# Editing a nanobody against glutathione S-transferase theta-2

The target is the N-terminal domain of human glutathione S-transferase theta-2, from a family of enzymes that attach glutathione to reactive compounds.

Target sequence: GLELFLDLVSQPSRAVYIFAKKNGIPLELRTVDLVKGQHKSKEFLQINSLGKLPTLKDGDFILTESSAILIYLSCKYQTPD

The binder is a 121-residue nanobody, starting from this sequence: EVQLVESGGGLVQPGRSLTLSCAASGFTVSTWLMTWYRQAPGKQRELVAFILKRATYYADSVKGRFTISRDNAKNSIYLQMNSLRPEDTALYYCAAFDPNDLSPSGPRQYWGQGTQVTVSS

Modelled complex:
Amino acid sequence: GLELFLDLVSQPSRAVYIFAKKNGIPLELRTVDLVKGQHKSKEFLQINSLGKLPTLKDGDFILTESSAILIYLSCKYQTPD
Amino acid sequence: EVQLVESGGGLVQPGRSLTLSCAASGFTVSTWLMTWYRQAPGKQRELVAFILKRATYYADSVKGRFTISRDNAKNSIYLQMNSLRPEDTALYYCAAFDPNDLSPSGPRQYWGQGTQVTVSS
């Protein structure tokens, strides 16, 4: 499935979340608590070794950087020509 | 069978330009997510640029210096690298992903073998 790792305290995470919600994109949200340092936990670093949010996981495909994620989702679900 | 073959790497001086090519077979590049990644020694593989339909993306470290393009007639993508710096030294990979692959495990990932770019005097 399609998973978005995020913390809504960060603006890049909010941008991806708002885009997905406005466009009905079915994302499974995985909260990663920046204040508690969960973005640097062993569990999250196995997903994104840079420990950055937001991170999109599409099965085995991992995509970071909010602008890259937005382009990917736009094409996968909202397909501009 | 899907294949990606990178070429165009080499040794260049700082400030010069280099064009990488990725020839694809077994699918049509026009509709897939076509990407360039790079991996410097001792570092993690990082996304450099991608092209998907009409959209392009560039990592901040290369924005304004690198340009990705696609030639549908040659079923190929290119990375034009201008104003090269020593920190651009890396093994550059072409990768391809079908964004319409809705498998629970995500889109299948196809990778080339890489082409070495070395920027030094």

The site on the target spans a helix face (A68, I71, Y72, C75, K76), strand residues (D58, F61, I62, L63) and nearby loops (S49, L50, G59, D60, T79, P80, D81). Numbering runs sequentially along each chain, not by an antibody scheme. None of these binders has been made or tested: structures and binding effects alike are computed.

1. The first mutant changes Y to K at position 57, in the binder's CDR2 loop. The starting design has no reliable pose, so the tyrosine has no contacts to report. Is binding impaired? No, the prediction is just as poor as before. The lysine version also fails to settle on the target, and the start remains the working design.

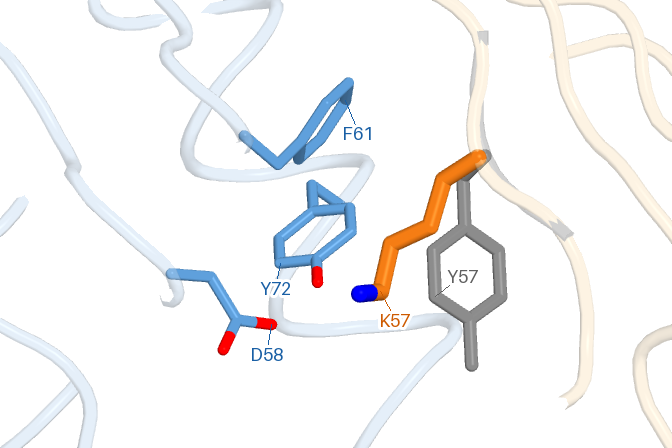
Y to K at position 57 near target D58, F61 and Y72, with the old binder laid onto the new pose (old side chain gray, new one orange, target residues blue). Only one of the repeated predictions is pictured each time, with dashes for its possible hydrogen bonds; the description keeps to bonds found in a majority of the models.

2. Next is L to E at position 102, in CDR3, again with no known contacts. Is this mutant a tighter or a looser binder than the working design? Far tighter, by prediction, and it becomes the working design. A pose now emerges, yet E102 makes no lasting contact with the target, so contacts don't explain the gain. Swapping a greasy side chain for a charged one may favor a different loop shape.

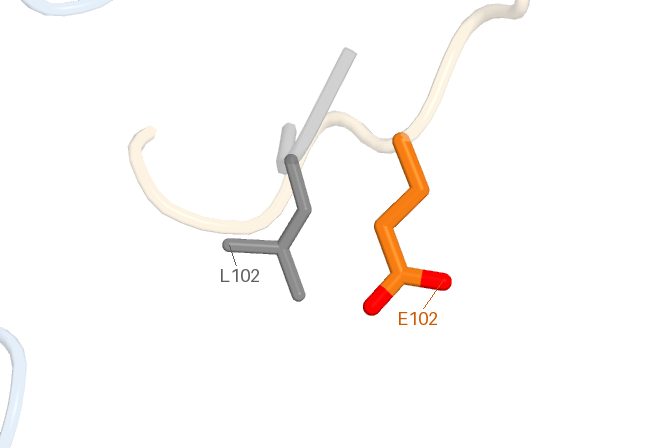
L to E at position 102, with the old binder laid onto the new pose and no target residue close enough to draw.

3. This mutant pairs A to W at position 55, in CDR2, with F to A at position 97, in CDR3. The alanine grazes target I71 and C75, while the phenylalanine rests against target D58 and F61. Would the pair be a gain or a loss? A large predicted loss. No dependable pose remains. Tryptophan may crowd the helix, or alanine may leave a hole over the strand, but the effects can't be separated.

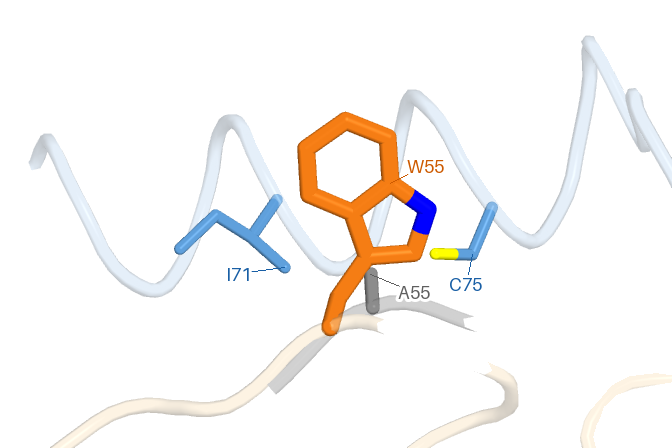
A to W at position 55, with target I71 and C75.

4. The edit P to E at position 99 replaces a CDR3 proline that lies against target Y72 and K76 and hydrogen-bonds to K76 through its backbone. Does it help or harm? It harms predicted binding badly. E99 keeps the backbone bond and adds a salt bridge to K76, but loses the packing on both residues, and contacts shift elsewhere. A charge pair seems a poor substitute for covering this surface.

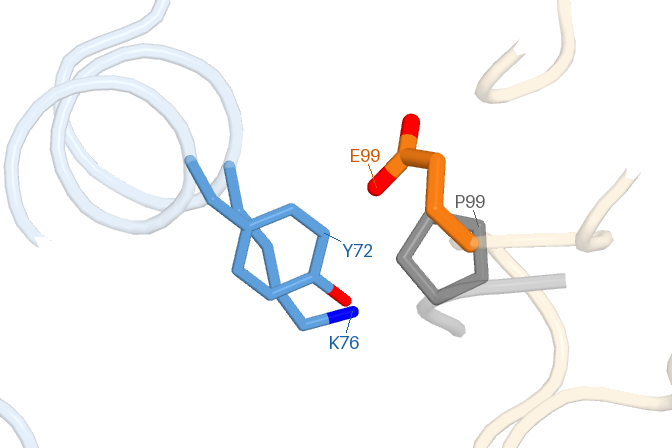
P to E at position 99, with target Y72 and K76.

5. Two CDR3 edits come together: F to R at position 97 and Q to T at position 109. F97 sits on target D58 and F61, and Q109 brushes target D60 and F61. Is binding impaired? Yes, it is predicted to weaken. R97 still meets F61, bonds to the D58 backbone and forms a salt bridge with D60, while T109 hydrogen-bonds to D60. These polar links may not repay the cost of shedding water.

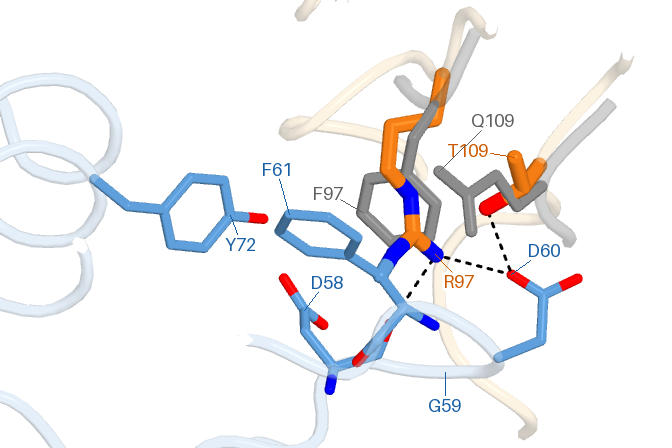
F to R at position 97 and Q to T at position 109, with target D58, G59, D60, F61 and Y72.

6. Changing F to Y at position 97 adds a hydroxyl to the ring that meets target D58 and F61. Is the result tighter or looser? Slightly looser, in the model. Y97 keeps that packing and adds hydrogen bonds to D58, and binder K53 and R54 reach target D81, though binder P107 leaves target G59. The contacts don't clearly explain the small decline.

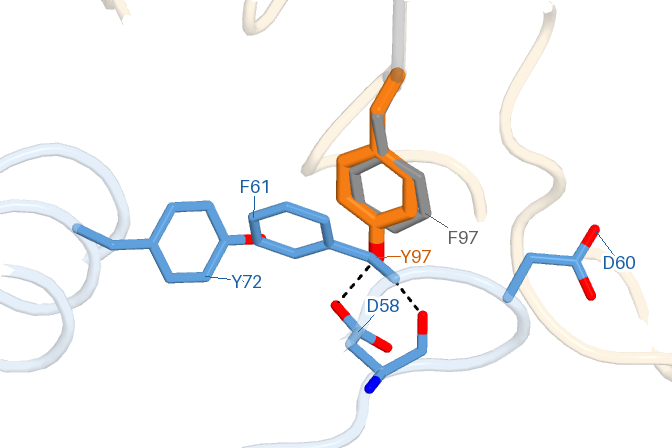
F to Y at position 97, with target D58, D60, F61 and Y72.

7. Now F to R at position 97 comes alone, taking the ring away from target D58 and F61. A gain or a loss? A large computed loss. The binder no longer has a trustworthy pose, which suggests that this spot suits an aromatic ring better than a flexible charge. The threonine at 109 apparently cushions the damage in mutant 5.

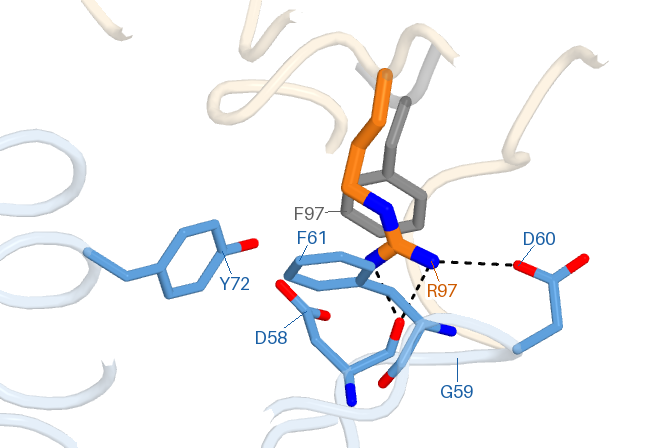
F to R at position 97, with target D58, G59, D60, F61 and Y72.

8. Here Y to F at position 57 joins Q to I at position 109. The tyrosine leans on target A68 and I71, and the glutamine skims target D60 and F61. Do the edits help or harm? They harm modelled binding. I109 nestles against D60 and F61, while F57 touches target E65 and A68 and lets go of I71. That shift along the helix may outweigh the added packing.

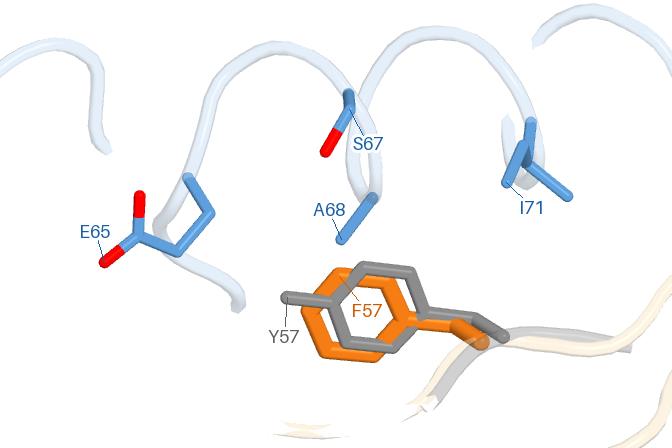
Y to F at position 57 in the double mutant, with target E65, S67, A68 and I71.

9. On its own, Y to F at position 57 removes just the hydroxyl from the residue lying on target A68 and I71. Does binding suffer? Yes, severely, according to the prediction. The ring again trades I71 for target E65, and binder F50 and L52 lose their contacts with target L63 and Y72, respectively. A polar group at 57 may help keep CDR2 seated.

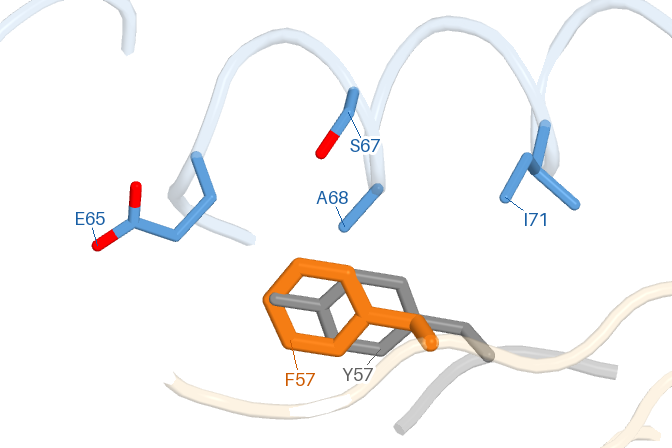
Y to F at position 57 alone, with target E65, S67, A68 and I71.

10. This mutant combines L to Y at position 33, in CDR1, with P to Q at position 99. The leucine touches target F61 and Y72, and the proline target Y72 and K76. Tighter or looser than the working design? It is expected to be far looser. No convincing pose survives. Both edits disturb nonpolar contacts around Y72, a plausible cause, though neither can be blamed individually.

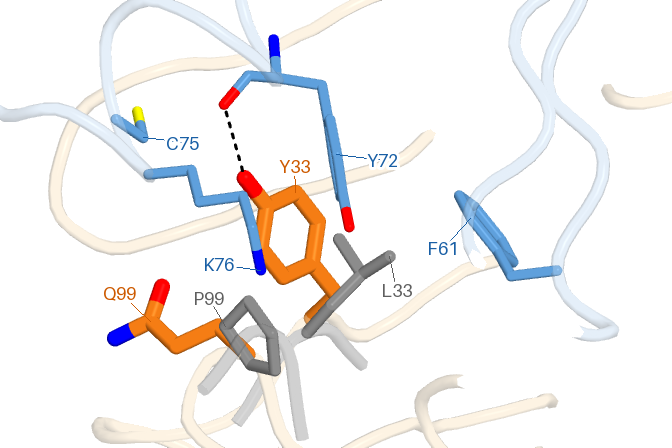
L to Y at position 33 and P to Q at position 99, with target F61, Y72, C75 and K76.

11. Next come Y to N at position 57 and P to N at position 107, the latter in CDR3. Y57 contacts target A68 and I71, while P107 rests on target G59 and shares a backbone-to-backbone hydrogen bond with target D60. Would this be a gain or a loss? A slight predicted gain, and both edits join E102 in the working design. N57 keeps both helix contacts, and N107 keeps the D60 bond while leaving G59. With no new contact, the source of the gain is unclear.

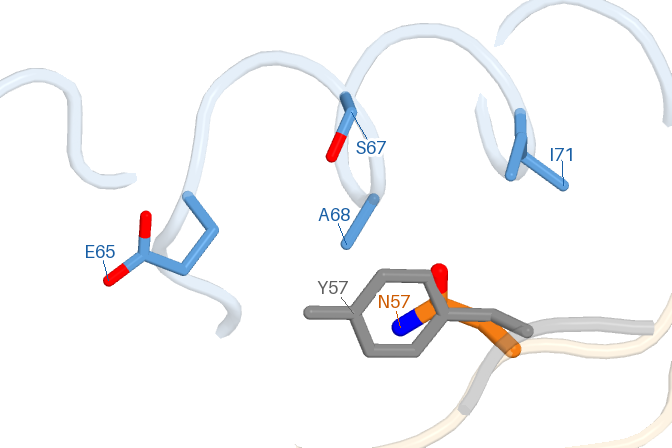
Y to N at position 57, with target E65, S67, A68 and I71.

12. The edit N to P at position 107 restores proline where the backbone pairs with target D60, leaving binder N57 in place. Does going back help or harm? It does great harm to predicted binding. The pose becomes unreliable, so N57 appears to depend on N107. Perhaps the more flexible backbone lets CDR3 accommodate the change in CDR2.

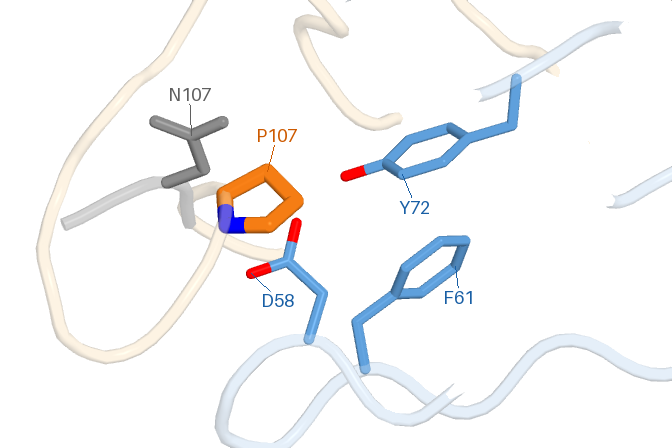
N to P at position 107, with the old binder laid onto the new pose and target D58, F61 and Y72.

13. With Q to R at position 109, a positive charge replaces a residue whose backbone hydrogen-bonds to target D60. Is binding impaired? Probably, though the prediction leaves some doubt. R109 lies against D60 and forms a salt bridge with it, but binder N57, F97 and P99 lose packing on target I71, D58 and K76, respectively. The bridge may tug the binder out of position.

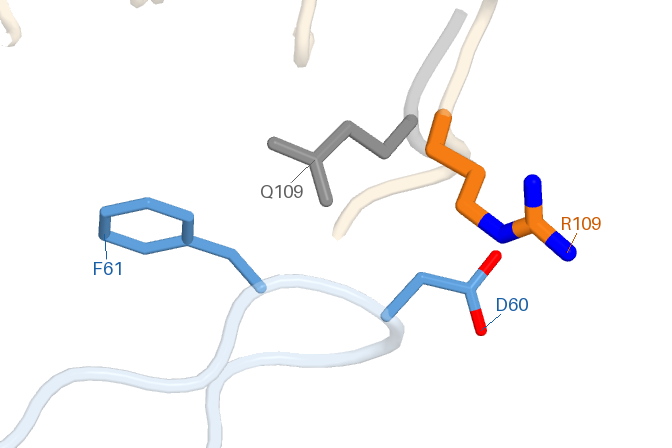
Q to R at position 109, with target D60 and F61.

14. In CDR2, T to F at position 56 enlarges a residue that only grazes target I71. Is the mutant tighter or looser? Looser, as computed. The ring makes no more contact than threonine does, so the interface offers no explanation. It may simply leave a greasy group exposed to water.

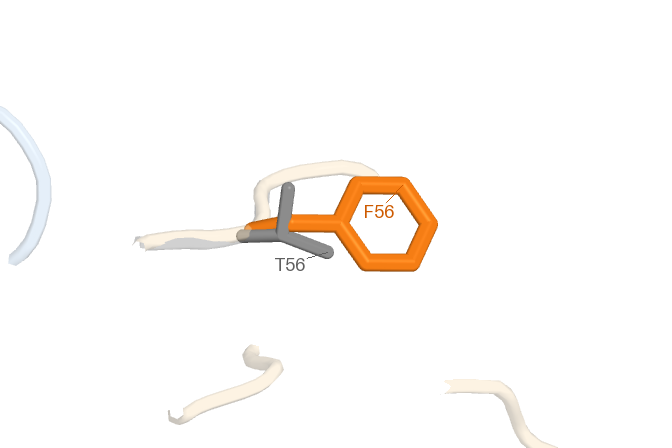
T to F at position 56, with no target residue near enough to draw.

15. Now Q to I at position 109 is tried alone, at the residue whose backbone bonds to target D60. A gain or a loss? A loss, the model says. I109 retains the bond and adds packing on target D60 and F61, but binder P99 no longer packs against target K76. A closer fit at one edge may cost contact at the other.

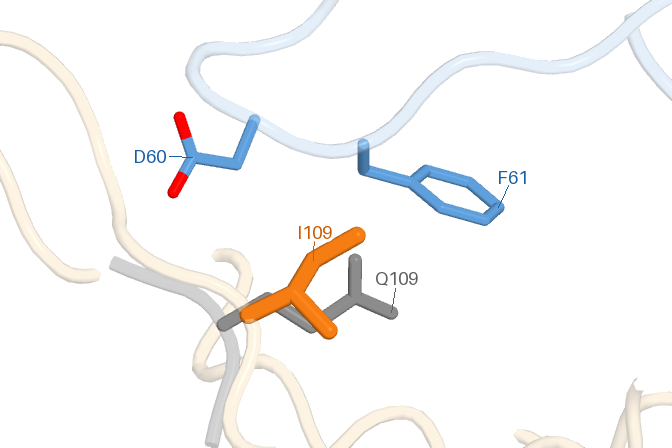
Q to I at position 109, with target D60 and F61.

16. Two CDR2 residues grow, through F to Y at position 50 and L to F at position 52. F50 covers target L63 and I71, and L52 covers target Y72 and C75. Does the extra bulk help or harm? It harms, with a steep drop in expected binding. No credible pose is found. This hydrophobic patch may lack room for a hydroxyl, a larger ring, or both.

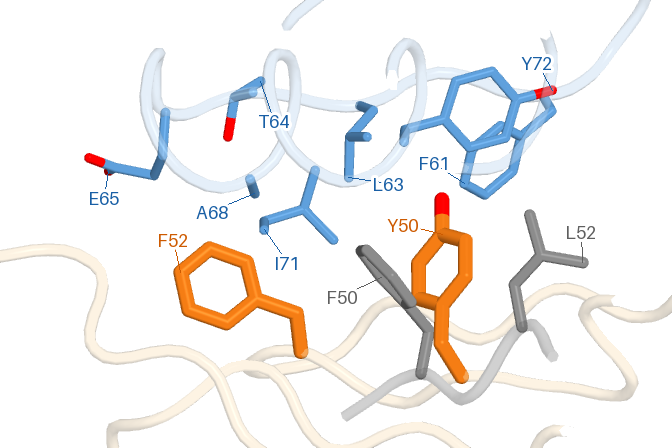
F to Y at position 50 and L to F at position 52, with target residues including F61, L63, A68, I71 and Y72.

17. The edit Q to T at position 109 puts a shorter polar side chain beside the backbone bond to target D60. Is binding impaired? Yes, predicted binding is weaker. T109 keeps that bond and adds another to D60, while the binder's framework residue Q44 trades its hydrogen bond to target S49 for packing. Binder R54 also gains a salt bridge to target D81, so the contacts give no clear reason for the decline.

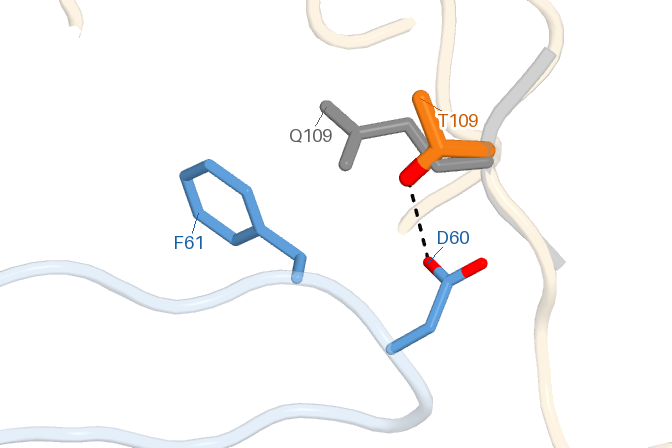
Q to T at position 109, with target D60 and F61.

18. Changing P to Y at position 99 replaces the proline that lies on target Y72 and K76 and bonds to K76 through its backbone. Is this a tighter or a looser binder? Tighter, by prediction, and the edit enters the working design. Y99 preserves all those contacts, while binder K53 gains a hydrogen bond to the target's T79 backbone, plus packing and a salt bridge with target D81. Unlike glutamate, the ring keeps Y72 and K76 covered, and it may seat the binder so that K53 can reach the loop.

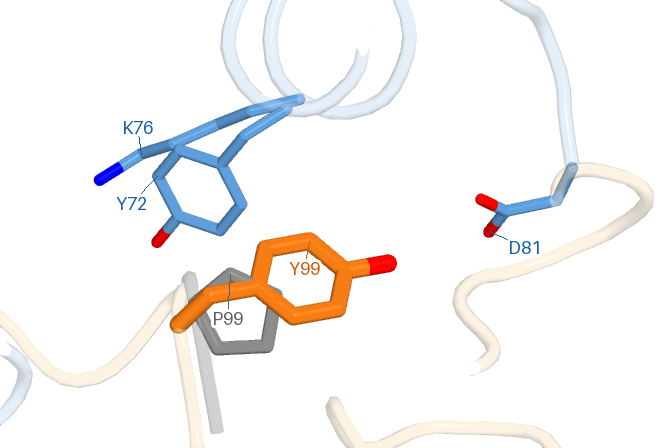
P to Y at position 99, with target Y72, K76 and D81.

The best design overall carries Y to N at position 57, P to Y at position 99, L to E at position 102 and P to N at position 107. It is predicted to bind far better than the start, with moderate confidence in the modelled interface.

Final sequence: EVQLVESGGGLVQPGRSLTLSCAASGFTVSTWLMTWYRQAPGKQRELVAFILKRATNYADSVKGRFTISRDNAKNSIYLQMNSLRPEDTALYYCAAFDYNDESPSGNRQYWGQGTQVTVSS

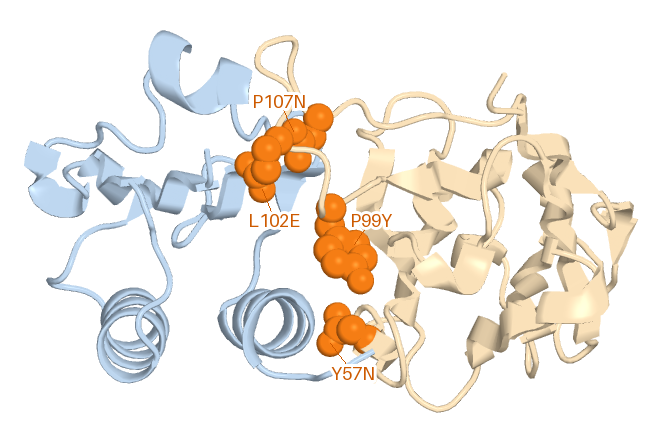
The final complex, with the target pale blue, the binder pale orange and the side chains that differ from the start as orange spheres.

So what does this target want? The predictions favor nonpolar and aromatic side chains over its helix and strand: binder L33 on target F61 and Y72, binder F50 on target L63 and I71, and binder L52 on target Y72 and C75. In CDR3, they favor phenylalanine at 97 against target D58 and F61, and tyrosine at 99 against target Y72 and K76.

Around that core, they favor polar residues. Binder Q44 meets target S49, binder K53 reaches target C75, T79 and D81, and the backbones of binder N107 and Q109 hold target D60. Asparagine at 57, on target A68 and I71, is favored only alongside N107. Glutamate at 102 brings the largest predicted gain without any steady contact.

The predictions argue against charged side chains at binder positions 97 and 99, phenylalanine at 56 or 57, enlarging 50 and 52 together, and swapping Q109 for arginine, isoleucine or threonine. An added salt bridge or hydrogen bond is not enough to improve modelled binding here, especially when existing packing is lost along the way.